The target is a DUF6869 domain-containing protein from Gammaproteobacteria, and the sequence used here may be one domain of it. The binder is a 68-residue minibinder built from two helices. Both chains are numbered sequentially.

Target sequence: MEMEEFNAWVDAYIEVHDSDGANDEHHPCYWAIEKFADMEMDFPDLNWAAMLQIISTTTSDSVIQSLAEGPLEELVELHGVEYIDKIEKEAQSNLNFRLLLRELIETTDKTIWNRILRARSDD

Starting binder: PSLPEQITLAAIEIIIALIYGNLDKLEEAEDAGDEEKAEAVQEIVETLKEILKALERLRWIIRQIDKQ

Backbone model:
């Protein structure tokens, strides 16, 4: 994926959630929501990178809540065994990522969930 | 979560398990050189991915309604 396309995706995701467009499939930025879903199975690394760039770009509550309820939830449900070490490491050094993790709903795998709970704790 | 959300989450878990099970079958067919079976299983996987995306959208909608 070209860097220009990646940046456009990040910006469109922020725009669609800041403008309450997530419930409007005709919103000009709605494709950014669809892209996360389209890529979740086969391209988790790109979805991971996009989530990190989004949270480095904005602290909007709407955007953070939407990431937690969509892309992050799916990353953990589909790839949790693969990503739990990355999640723990990122939470140690990235306050915005810990804030994102706090919005994540309890995951299906309870071992992964317990590690997420520990990783997102300030203790 | 609400009962509709709980049912949707259970459905998502089932579909994820079906996707991974069929990905294993796809690998077996490819390793065996069975191109016809590999193509059929790939179509099943792609259909399951579309079902998963629809369930994720449904989960989102249910959560928005539940917040009201």
């Amino acid at each position: 994926m070209e860097m220009e396309e990646f940046n456009a995706w990040v910006d469109a995701y922020i725009e669609v959630h800041d403008s309450d467009g997530a419930n409007d499939e005709h919103h000009p930025c709605y494709w950014a929501i669809e892209k996360f879903a389209d890529m979740e199975m086969d391209f988790p690394d790109l979805n991971w990178a996009a989530m990190l760039q989004i949270i480095s770009t904005t602290t909007s509550d709407s955007v953070i809540q939407s990431l937690a309820e969509g892309p992050l939830e799916e990353l953990v449900e589909l790839h949790g065994v693969e990503y739990i070490d990355k999640i723990e490491k990122e939470a140690q050094s990235n306050l915005n990522f810990r804030l994102l993790l706090r919005e994540l709903i309890e995951t299906t795998d309870k071992t992964i969930w317990n590690r997420i709970l520990r990783a997102r704790s300030d203790d | 979560p609400s009962l509709p959300e709980q049912i949707t989450l259970a459905a998502i878990e089932i579909i994820i398990a079906l996707i991974y099970g069929n990905l294993d079958k796809l690998e077996e067919a490819e390793d065996a050189g069975d191109e016809e079976k590999a193509e059929a299983v790939q179509e099943i996987v792609e259909t399951l991915k579309e079902i998963l995306k629809a369930l994720e959208r449904l989960r989102w909608i249910i959560r928005q309604i539940d917040k009201q």

Everything below, structures and outcomes alike, is computed by a model that judges predicted interfaces; nothing has been measured, and whether any of these designs binds is unknown.

The starting design lays both of its helices on a strongly acidic part of the target. The target's D38, E40, D42, E69, E73, E74 and E77 supply the negative charge, while A37, M41 and L78 offer greasy surface between them. From binder helix 1, I16 touches L78, I19 touches M41, and Y20 meets M41 and hydrogen-bonds to the backbone of L78. E13 reaches T108. Helix 2 brings most of the charge: K49 pairs with D42, K53 with D38, R59 with E73 and E74, R63 with E73, and K67 with E69. R57 hydrogen-bonds to Y30 and to the backbone of A22. W60 sits among H17, A22, S66 and E69, with a hydrogen bond to N23. E56 lies against E74, with E40 also near, so acid faces acid there.

Each trial is compared with the incumbent, the best design so far.

Trial 1 makes one change in helix 1, I16V. It comes out behind in the prediction, and the incumbent stays. The binder's I16 rests on the target's L78, and V16 still does. Valine is slightly smaller, so it may fill the space less well. Elsewhere, the binder's E13 loses its contact with T108 and Q64 gains a hydrogen bond to E69.

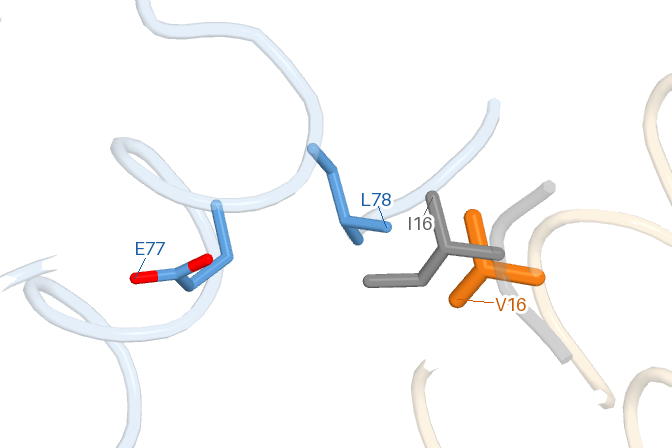
The change I16V beside the target's E77 and L78, with the old side chain in gray, the new one in orange and target residues in blue. Only one of the repeated predictions is pictured each time, with dashes for its possible hydrogen bonds; the discussion ignores those that don't recur across predictions.

Trial 2 makes the change L23K, also in helix 1. The calculation favors it, and K23 is carried forward in a new incumbent. The binder's L23 only grazes the target's M41, whereas K23 forms a salt bridge with D42. The likely reason is charge: a lysine can pair with an acid that leucine cannot. The gain comes despite R59 losing its hydrogen bond to the backbone of E69. As the only change made, L23K owns this result.

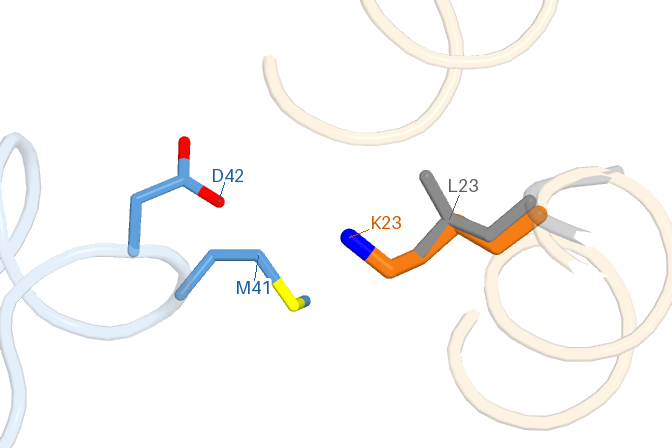
The change L23K beside the target's M41 and D42.

Trial 3 combines Y20M in helix 1 with E56N and K67E in helix 2. The set falls far behind in the prediction, and the incumbent stays. Before the changes, the binder's Y20 hydrogen-bonds to the backbone of L78, E56 sits against E74 with E40 nearby, and K67 pairs with E69. Afterwards the model cannot place the binder reliably, so there are no new contacts to read. K67E would set an acid facing the target's E69, which plausibly hurts, but the three changes cannot be separated.

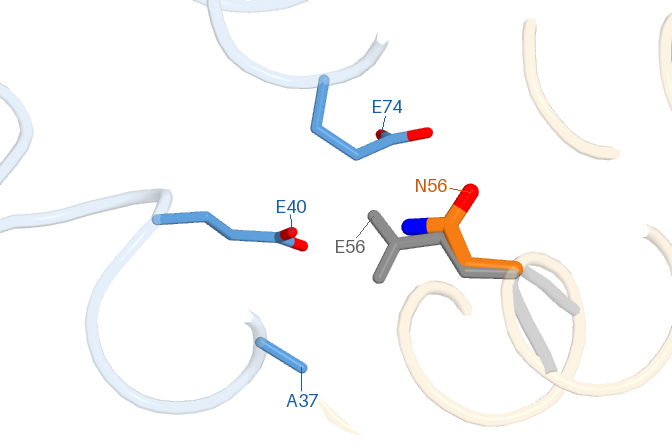
The change E56N, laid onto the earlier design's pose, near the target's A37, E40 and E74.

Trial 4 makes the single change R57G, in helix 2. It is strongly disfavored by the calculation, so R57 stays. The binder's R57 lies against the target's Y30, hydrogen-bonds to it, and also hydrogen-bonds to the backbone of A22. G57 keeps no steady contact at all. Glycine has no side chain to do this work, which probably accounts for much of the drop. Nearby, L52 loses its contact with L78 and W60 its contact with H17, while R59 regains a hydrogen bond to the backbone of E69.

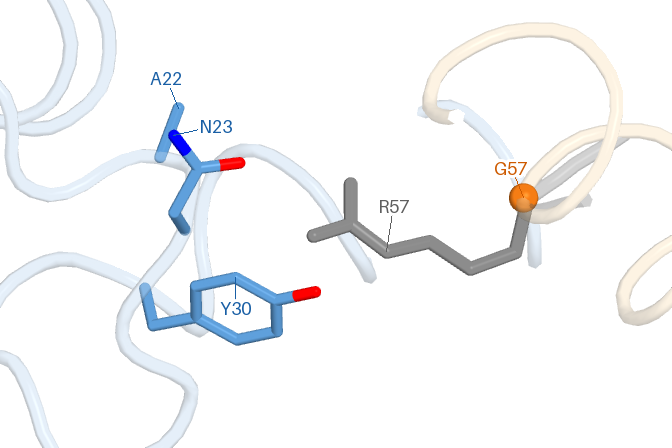
The change R57G near the target's A22, N23 and Y30.

Trial 5 combines Y20F in helix 1 with E39K and E56F in helix 2. Together they come out ahead in the prediction, and all three are carried forward. The binder's F20 gives up the hydrogen bond to the backbone of L78 and now just brushes that residue. Residue 39 has no steady contact before or after. E56, an acid near the target's E40 and E74, becomes F56, which lies against both. Removing that like charge may help, though the trial doesn't isolate it. R59 also trades its salt bridge with E74 for one with E77, and W60 loses its hydrogen bond to N23.

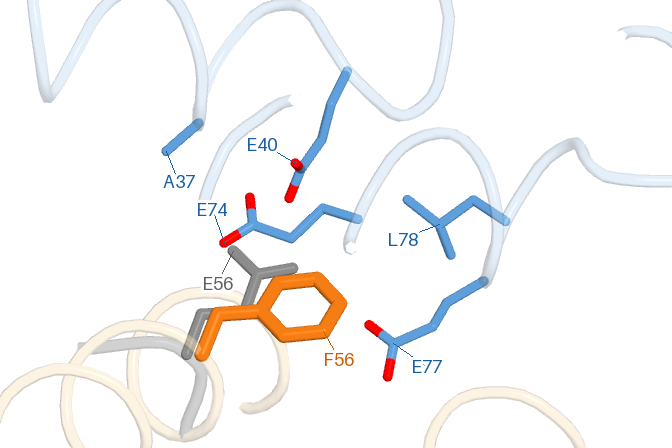
The change E56F near the target's A37, E40, E74, E77 and L78.

Trial 6 pairs A40E with K67R, both in helix 2. The calculation favors the pair, and both changes join the incumbent. Residue 40 of the binder makes no steady contact with the target as alanine or as glutamate. At position 67, lysine and arginine both form a salt bridge with the target's E69. The listed contacts therefore don't explain the gain, and it can't be assigned to either change.

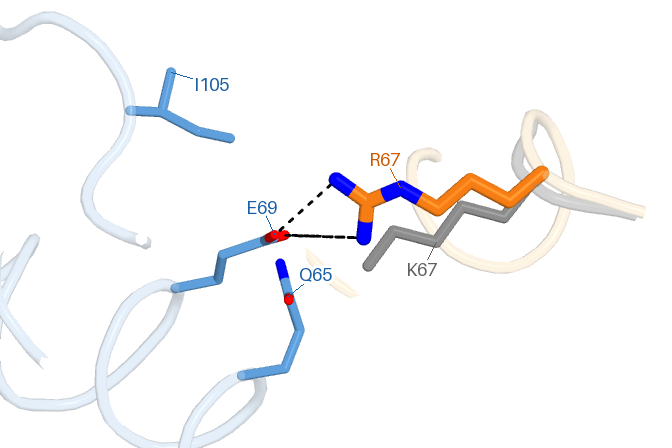
The change K67R near the target's Q65, E69 and I105.

Trial 7 makes the change E30R, late in helix 1. The prediction puts it about level with the incumbent, which keeps E30. The swap reverses a charge, but the binder's residue 30 has no steady contact with the target in either form. That probably explains why so little happens.

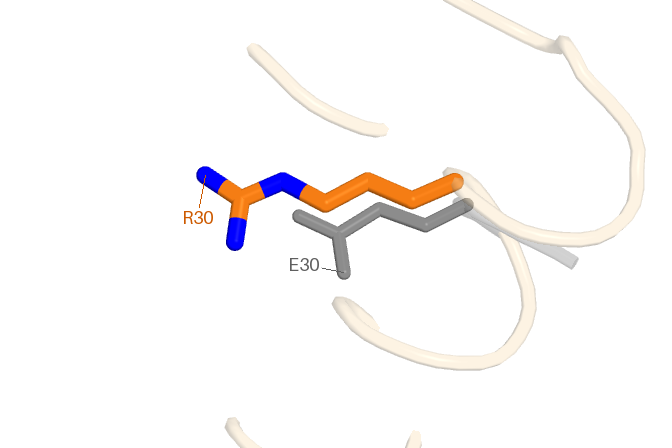
The change E30R, with no target residue close enough to be drawn.

Trial 8 combines G21A in helix 1 with E35T and I61K in helix 2. The calculation sees almost no difference, and none of the three is kept. All three binder positions lack steady target contacts before and after. The one listed shift is at W60, which regains a hydrogen bond to the target's N23, with no visible benefit to the outcome.

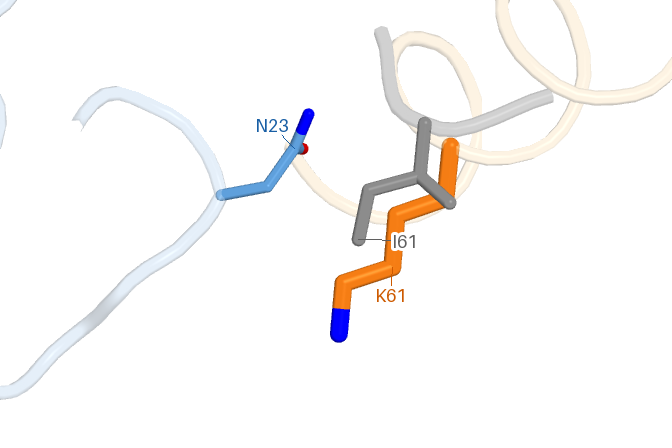
The change I61K near the target's N23.

Trial 9 combines E13A and F20Y in helix 1 with R59E in helix 2. The set comes out far behind in the prediction, and the incumbent stays. The binder's E13 touches T108 and hydrogen-bonds to it; A13 does neither. Y20 recovers the hydrogen bond to the backbone of L78, yet the design still falls. R59 had paired with the target's E73 and E77, while E59 sits near E73 with the same negative charge. That reversal is a likely contributor, though the other two changes are not ruled out. W60 and Q64 each gain a hydrogen bond to E69.

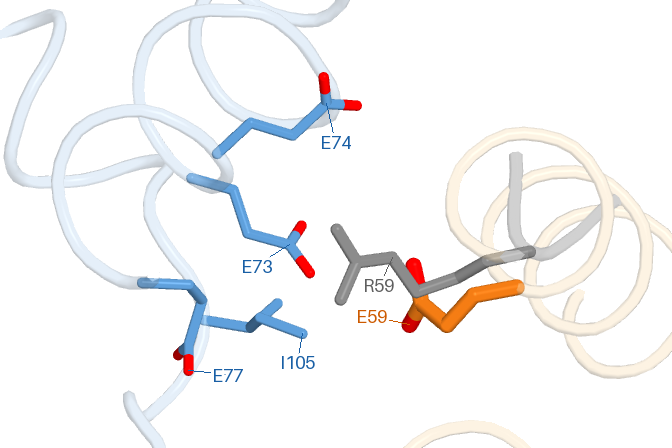
The change R59E near the target's E73, E74, E77 and I105.

Trial 10 combines E13Y and F20I in helix 1 with F56Y in helix 2. This set is disfavored by the calculation, and the incumbent stays. Y13 leaves T108 and lies against the target's E77. I20 loses even the light touch on L78 that F20 had, perhaps because isoleucine is smaller and has no ring. Y56 keeps the contacts with E40 and E74, adds A37, and gains a hydrogen bond to E40. Meanwhile K49 loses both M41 and its salt bridge with D42. New contacts at position 56 do not rescue the set, and the contacts don't show which change costs most.

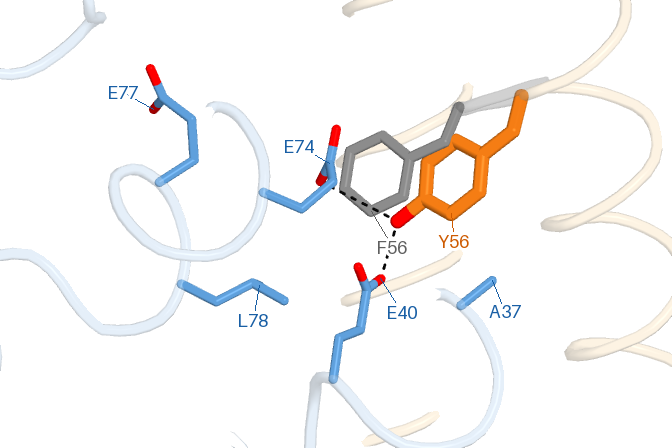
The change F56Y near the target's A37, E40, E74, E77 and L78.

Trial 11 makes the change Q42N, in helix 2. It ranks about level with the incumbent, and Q42 stays. The binder's residue 42 has no steady contact with the target in either form. Both side chains are uncharged and polar, with asparagine slightly shorter, so a small effect is unsurprising.

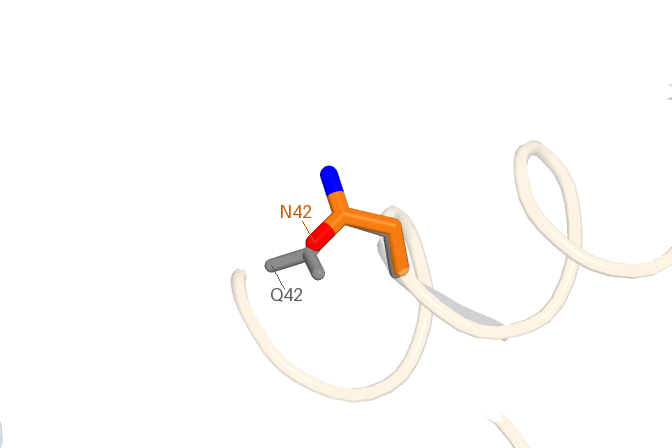
The change Q42N, with no target residue close enough to be drawn.

Trial 12 pairs F20Q in helix 1 with R63F in helix 2. The pair lands far behind in the prediction, and the incumbent stays. The binder's F20 brushes L78, while R63 pairs with the target's E69 and E73 and rests on I105. The changed design gets no reliable placement, so its contacts can't be read. R63F removes a positive charge that faces two acids, a plausible cause, but F20Q may share the blame.

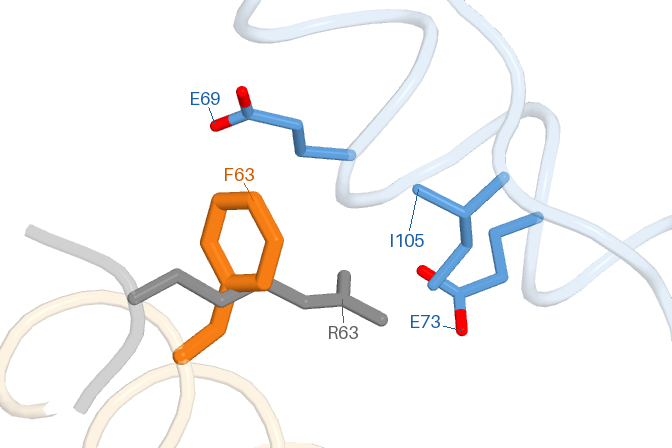
The change R63F near the target's E69, E73 and I105.

Trial 13 combines L9N and A10E in helix 1 with D66E in helix 2. The calculation rates the set level with the incumbent, and none of it is kept. These binder residues have no steady target contact in either version, which fits the flat result. R63 picks up a hydrogen bond to the backbone of the target's E69, but the outcome does not move with it.

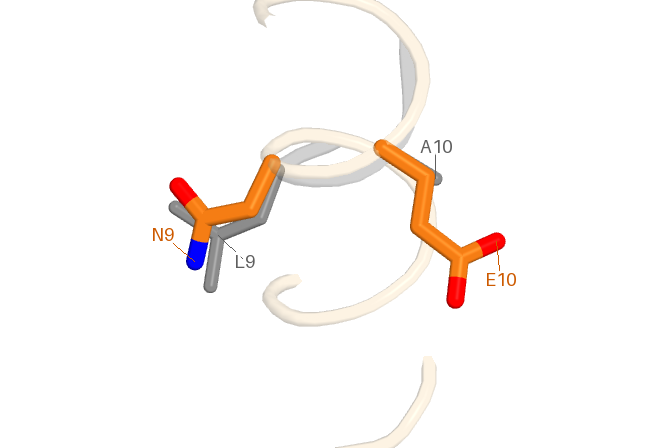
The changes L9N and A10E, with no target residue close enough to be drawn.

Trial 14 makes the change I61L, in helix 2. Its predicted standing is essentially unchanged, and I61 stays. The binder's I61 has no steady target contact, and L61 does no more than graze N23. The two side chains are alike in size and greasiness, so a near tie is reasonable.

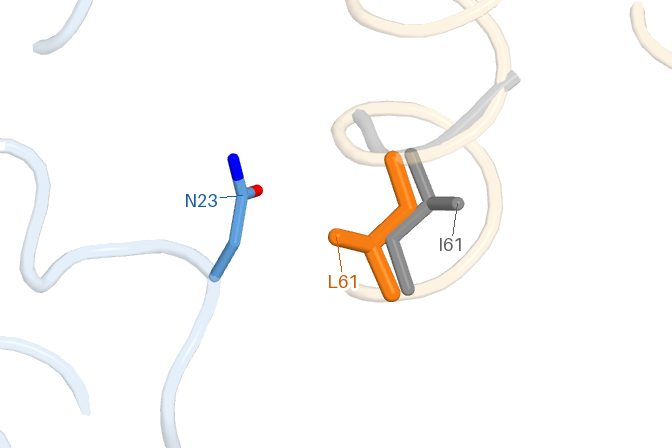
The change I61L near the target's N23.

Trial 15 combines L52V, R59K and I61M, all in helix 2. The set comes out behind, and the incumbent stays. The binder's L52 lightly touches M41 and L78; V52 keeps only the M41 touch. R59 pairs with both E73 and E77, while K59 pairs with E73 alone and hydrogen-bonds to the backbone of E69. Residue 61 has no steady contact either way. The lost pairing with E77 may matter, since the charge itself is kept, but the trial can't separate that from L52V.

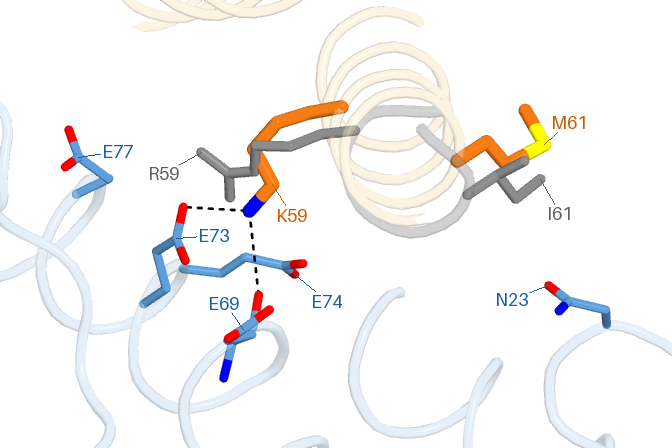
The changes R59K and I61M near the target's N23, E69, E73, E74 and E77.

Trial 16 combines I19F in helix 1 with K53Y and R67L in helix 2. The calculation disfavors the set heavily, and the incumbent stays. The binder's I19 rests on M41, K53 touches A37 and pairs with D38, and R67 pairs with E69. With all three altered, the model finds no trustworthy placement. K53Y and R67L each remove a positive charge that faces a target acid, which may weaken the predicted hold, though I19F could also contribute.

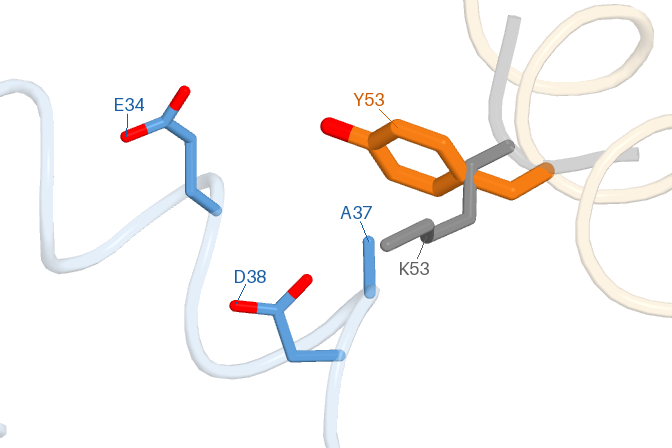
The change K53Y near the target's E34, A37 and D38.

Trial 17 combines L52F, R57V and R67K, all in helix 2. The set falls far behind in the prediction, and the incumbent stays. F52 gains broad contact with the target's E40, M41, E74 and L78, but the binder's whole pose shifts. V57 still touches Y30 and reaches E34, without R57's hydrogen bonds to Y30 and the backbone of A22. K67 no longer pairs with E69, and K23 loses D42. Valine's inability to replace arginine's hydrogen bonds is a likely factor, in line with trial 4, but the larger phenylalanine may also have moved the binder.

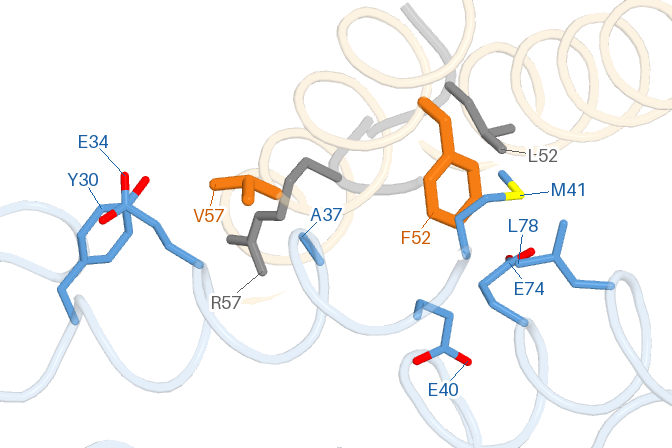
The changes R57V and L52F near the target's Y30, E34, A37, E40, M41, E74 and L78.

Trial 18 combines F20M in helix 1 with L52D and R67P in helix 2. It comes out far behind, and the incumbent stays. The binder's F20 and L52 had light contacts, with L78 and with M41 and L78 respectively, while R67 had its salt bridge with E69. The model offers no dependable placement for the new version. L52D would put a negative charge beside greasy side chains on an already acidic surface, a plausible problem, but the three effects can't be told apart.

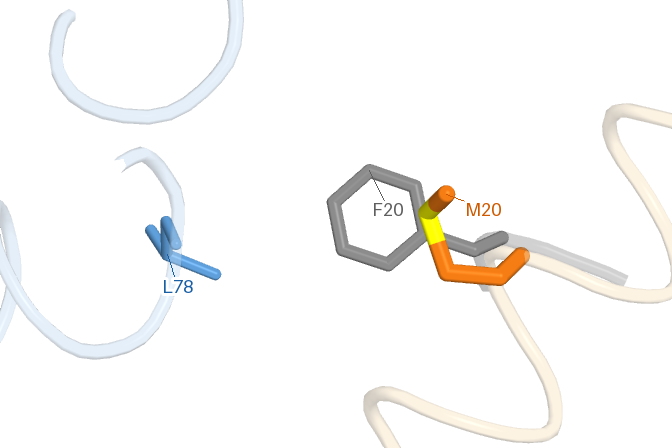
The change F20M, laid onto the earlier design's pose, near the target's L78.

Trial 19 combines I16K in helix 1 with F56K and W60Q in helix 2. The prediction places it about level with the incumbent, which stays. K16 keeps its contact with L78 and adds a salt bridge with the target's E74. K56 pairs with E40 and still touches E74. Q60 gives up W60's contacts with A22 and N23 for a hydrogen bond to E69. K49, however, loses M41 and D42, and E13 loses its hydrogen bond to T108. The two new positive charges may offset what is lost.

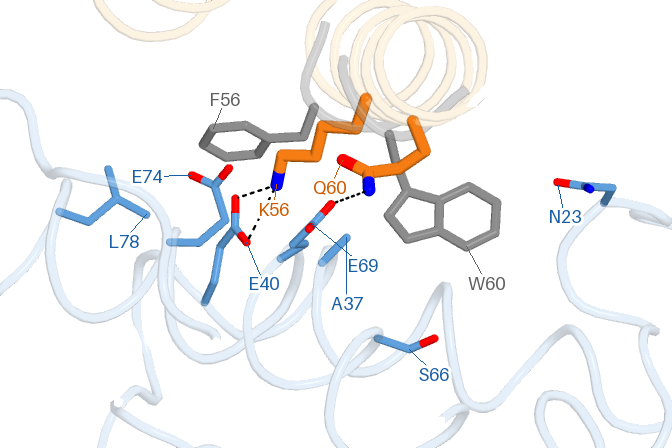
The changes F56K and W60Q near the target's N23, A37, E40, S66, E69, E74 and L78.

The overall best is the design left standing after trial 6. It carries Y20F, L23K, E39K, A40E, E56F and K67R, and is predicted to be far better than the start.

Final binder: PSLPEQITLAAIEIIIALIFGNKDKLEEAEDAGDEEKAKEVQEIVETLKEILKALFRLRWIIRQIDRQ

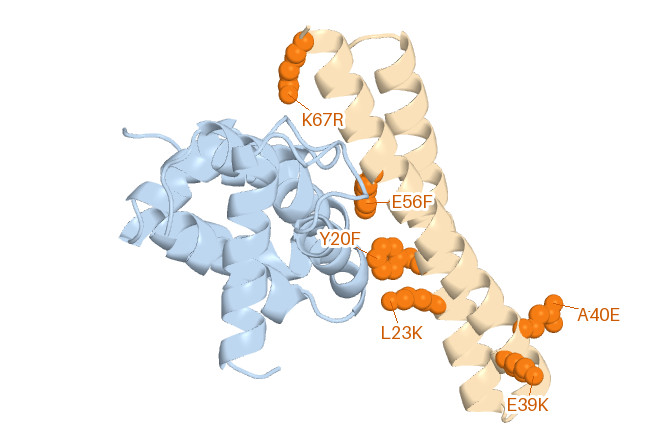
The whole final complex, with the target in pale blue, the binder in pale orange, and the side chains that differ from the start as orange spheres.

What the predictions favor against this target is, first, positive charge placed opposite its acids. K23 facing D42 is the clearest case, because that change was tried alone. R59, R63 and R67 face E69, E73 and E77, and K53 faces D38; sets that removed or reversed these charges all fell behind, though always with other changes present. At 67, both lysine and arginine can pair with E69, so the choice between them remains open. K49 also pairs with D42, but was never varied.

R57 deserves the most protection. Losing it alone was costly, and its value seems to lie in hydrogen bonds to Y30 and the backbone of A22 as well as in contact.

The greasy contacts want a close fit. I16 suits L78 better than valine does, yet lysine was tolerated there within a set, so length and charge can also serve. I19 on M41 and L52 near M41 and L78 are best left alone on present evidence, which comes only from combined changes. At 20, phenylalanine sits in the best design, while methionine, isoleucine and glutamine appeared only in losing sets. At 56, phenylalanine and lysine both appear in designs that hold up, so an aromatic ring is not strictly required. W60 also looks replaceable, at least alongside new lysines.

The thing to avoid is added negative charge facing the acidic helices. Positions without steady contact, such as 30, 42 and 61, offer little to gain by the changes tried, though trial 6 is a reminder that contacts don't explain every predicted improvement.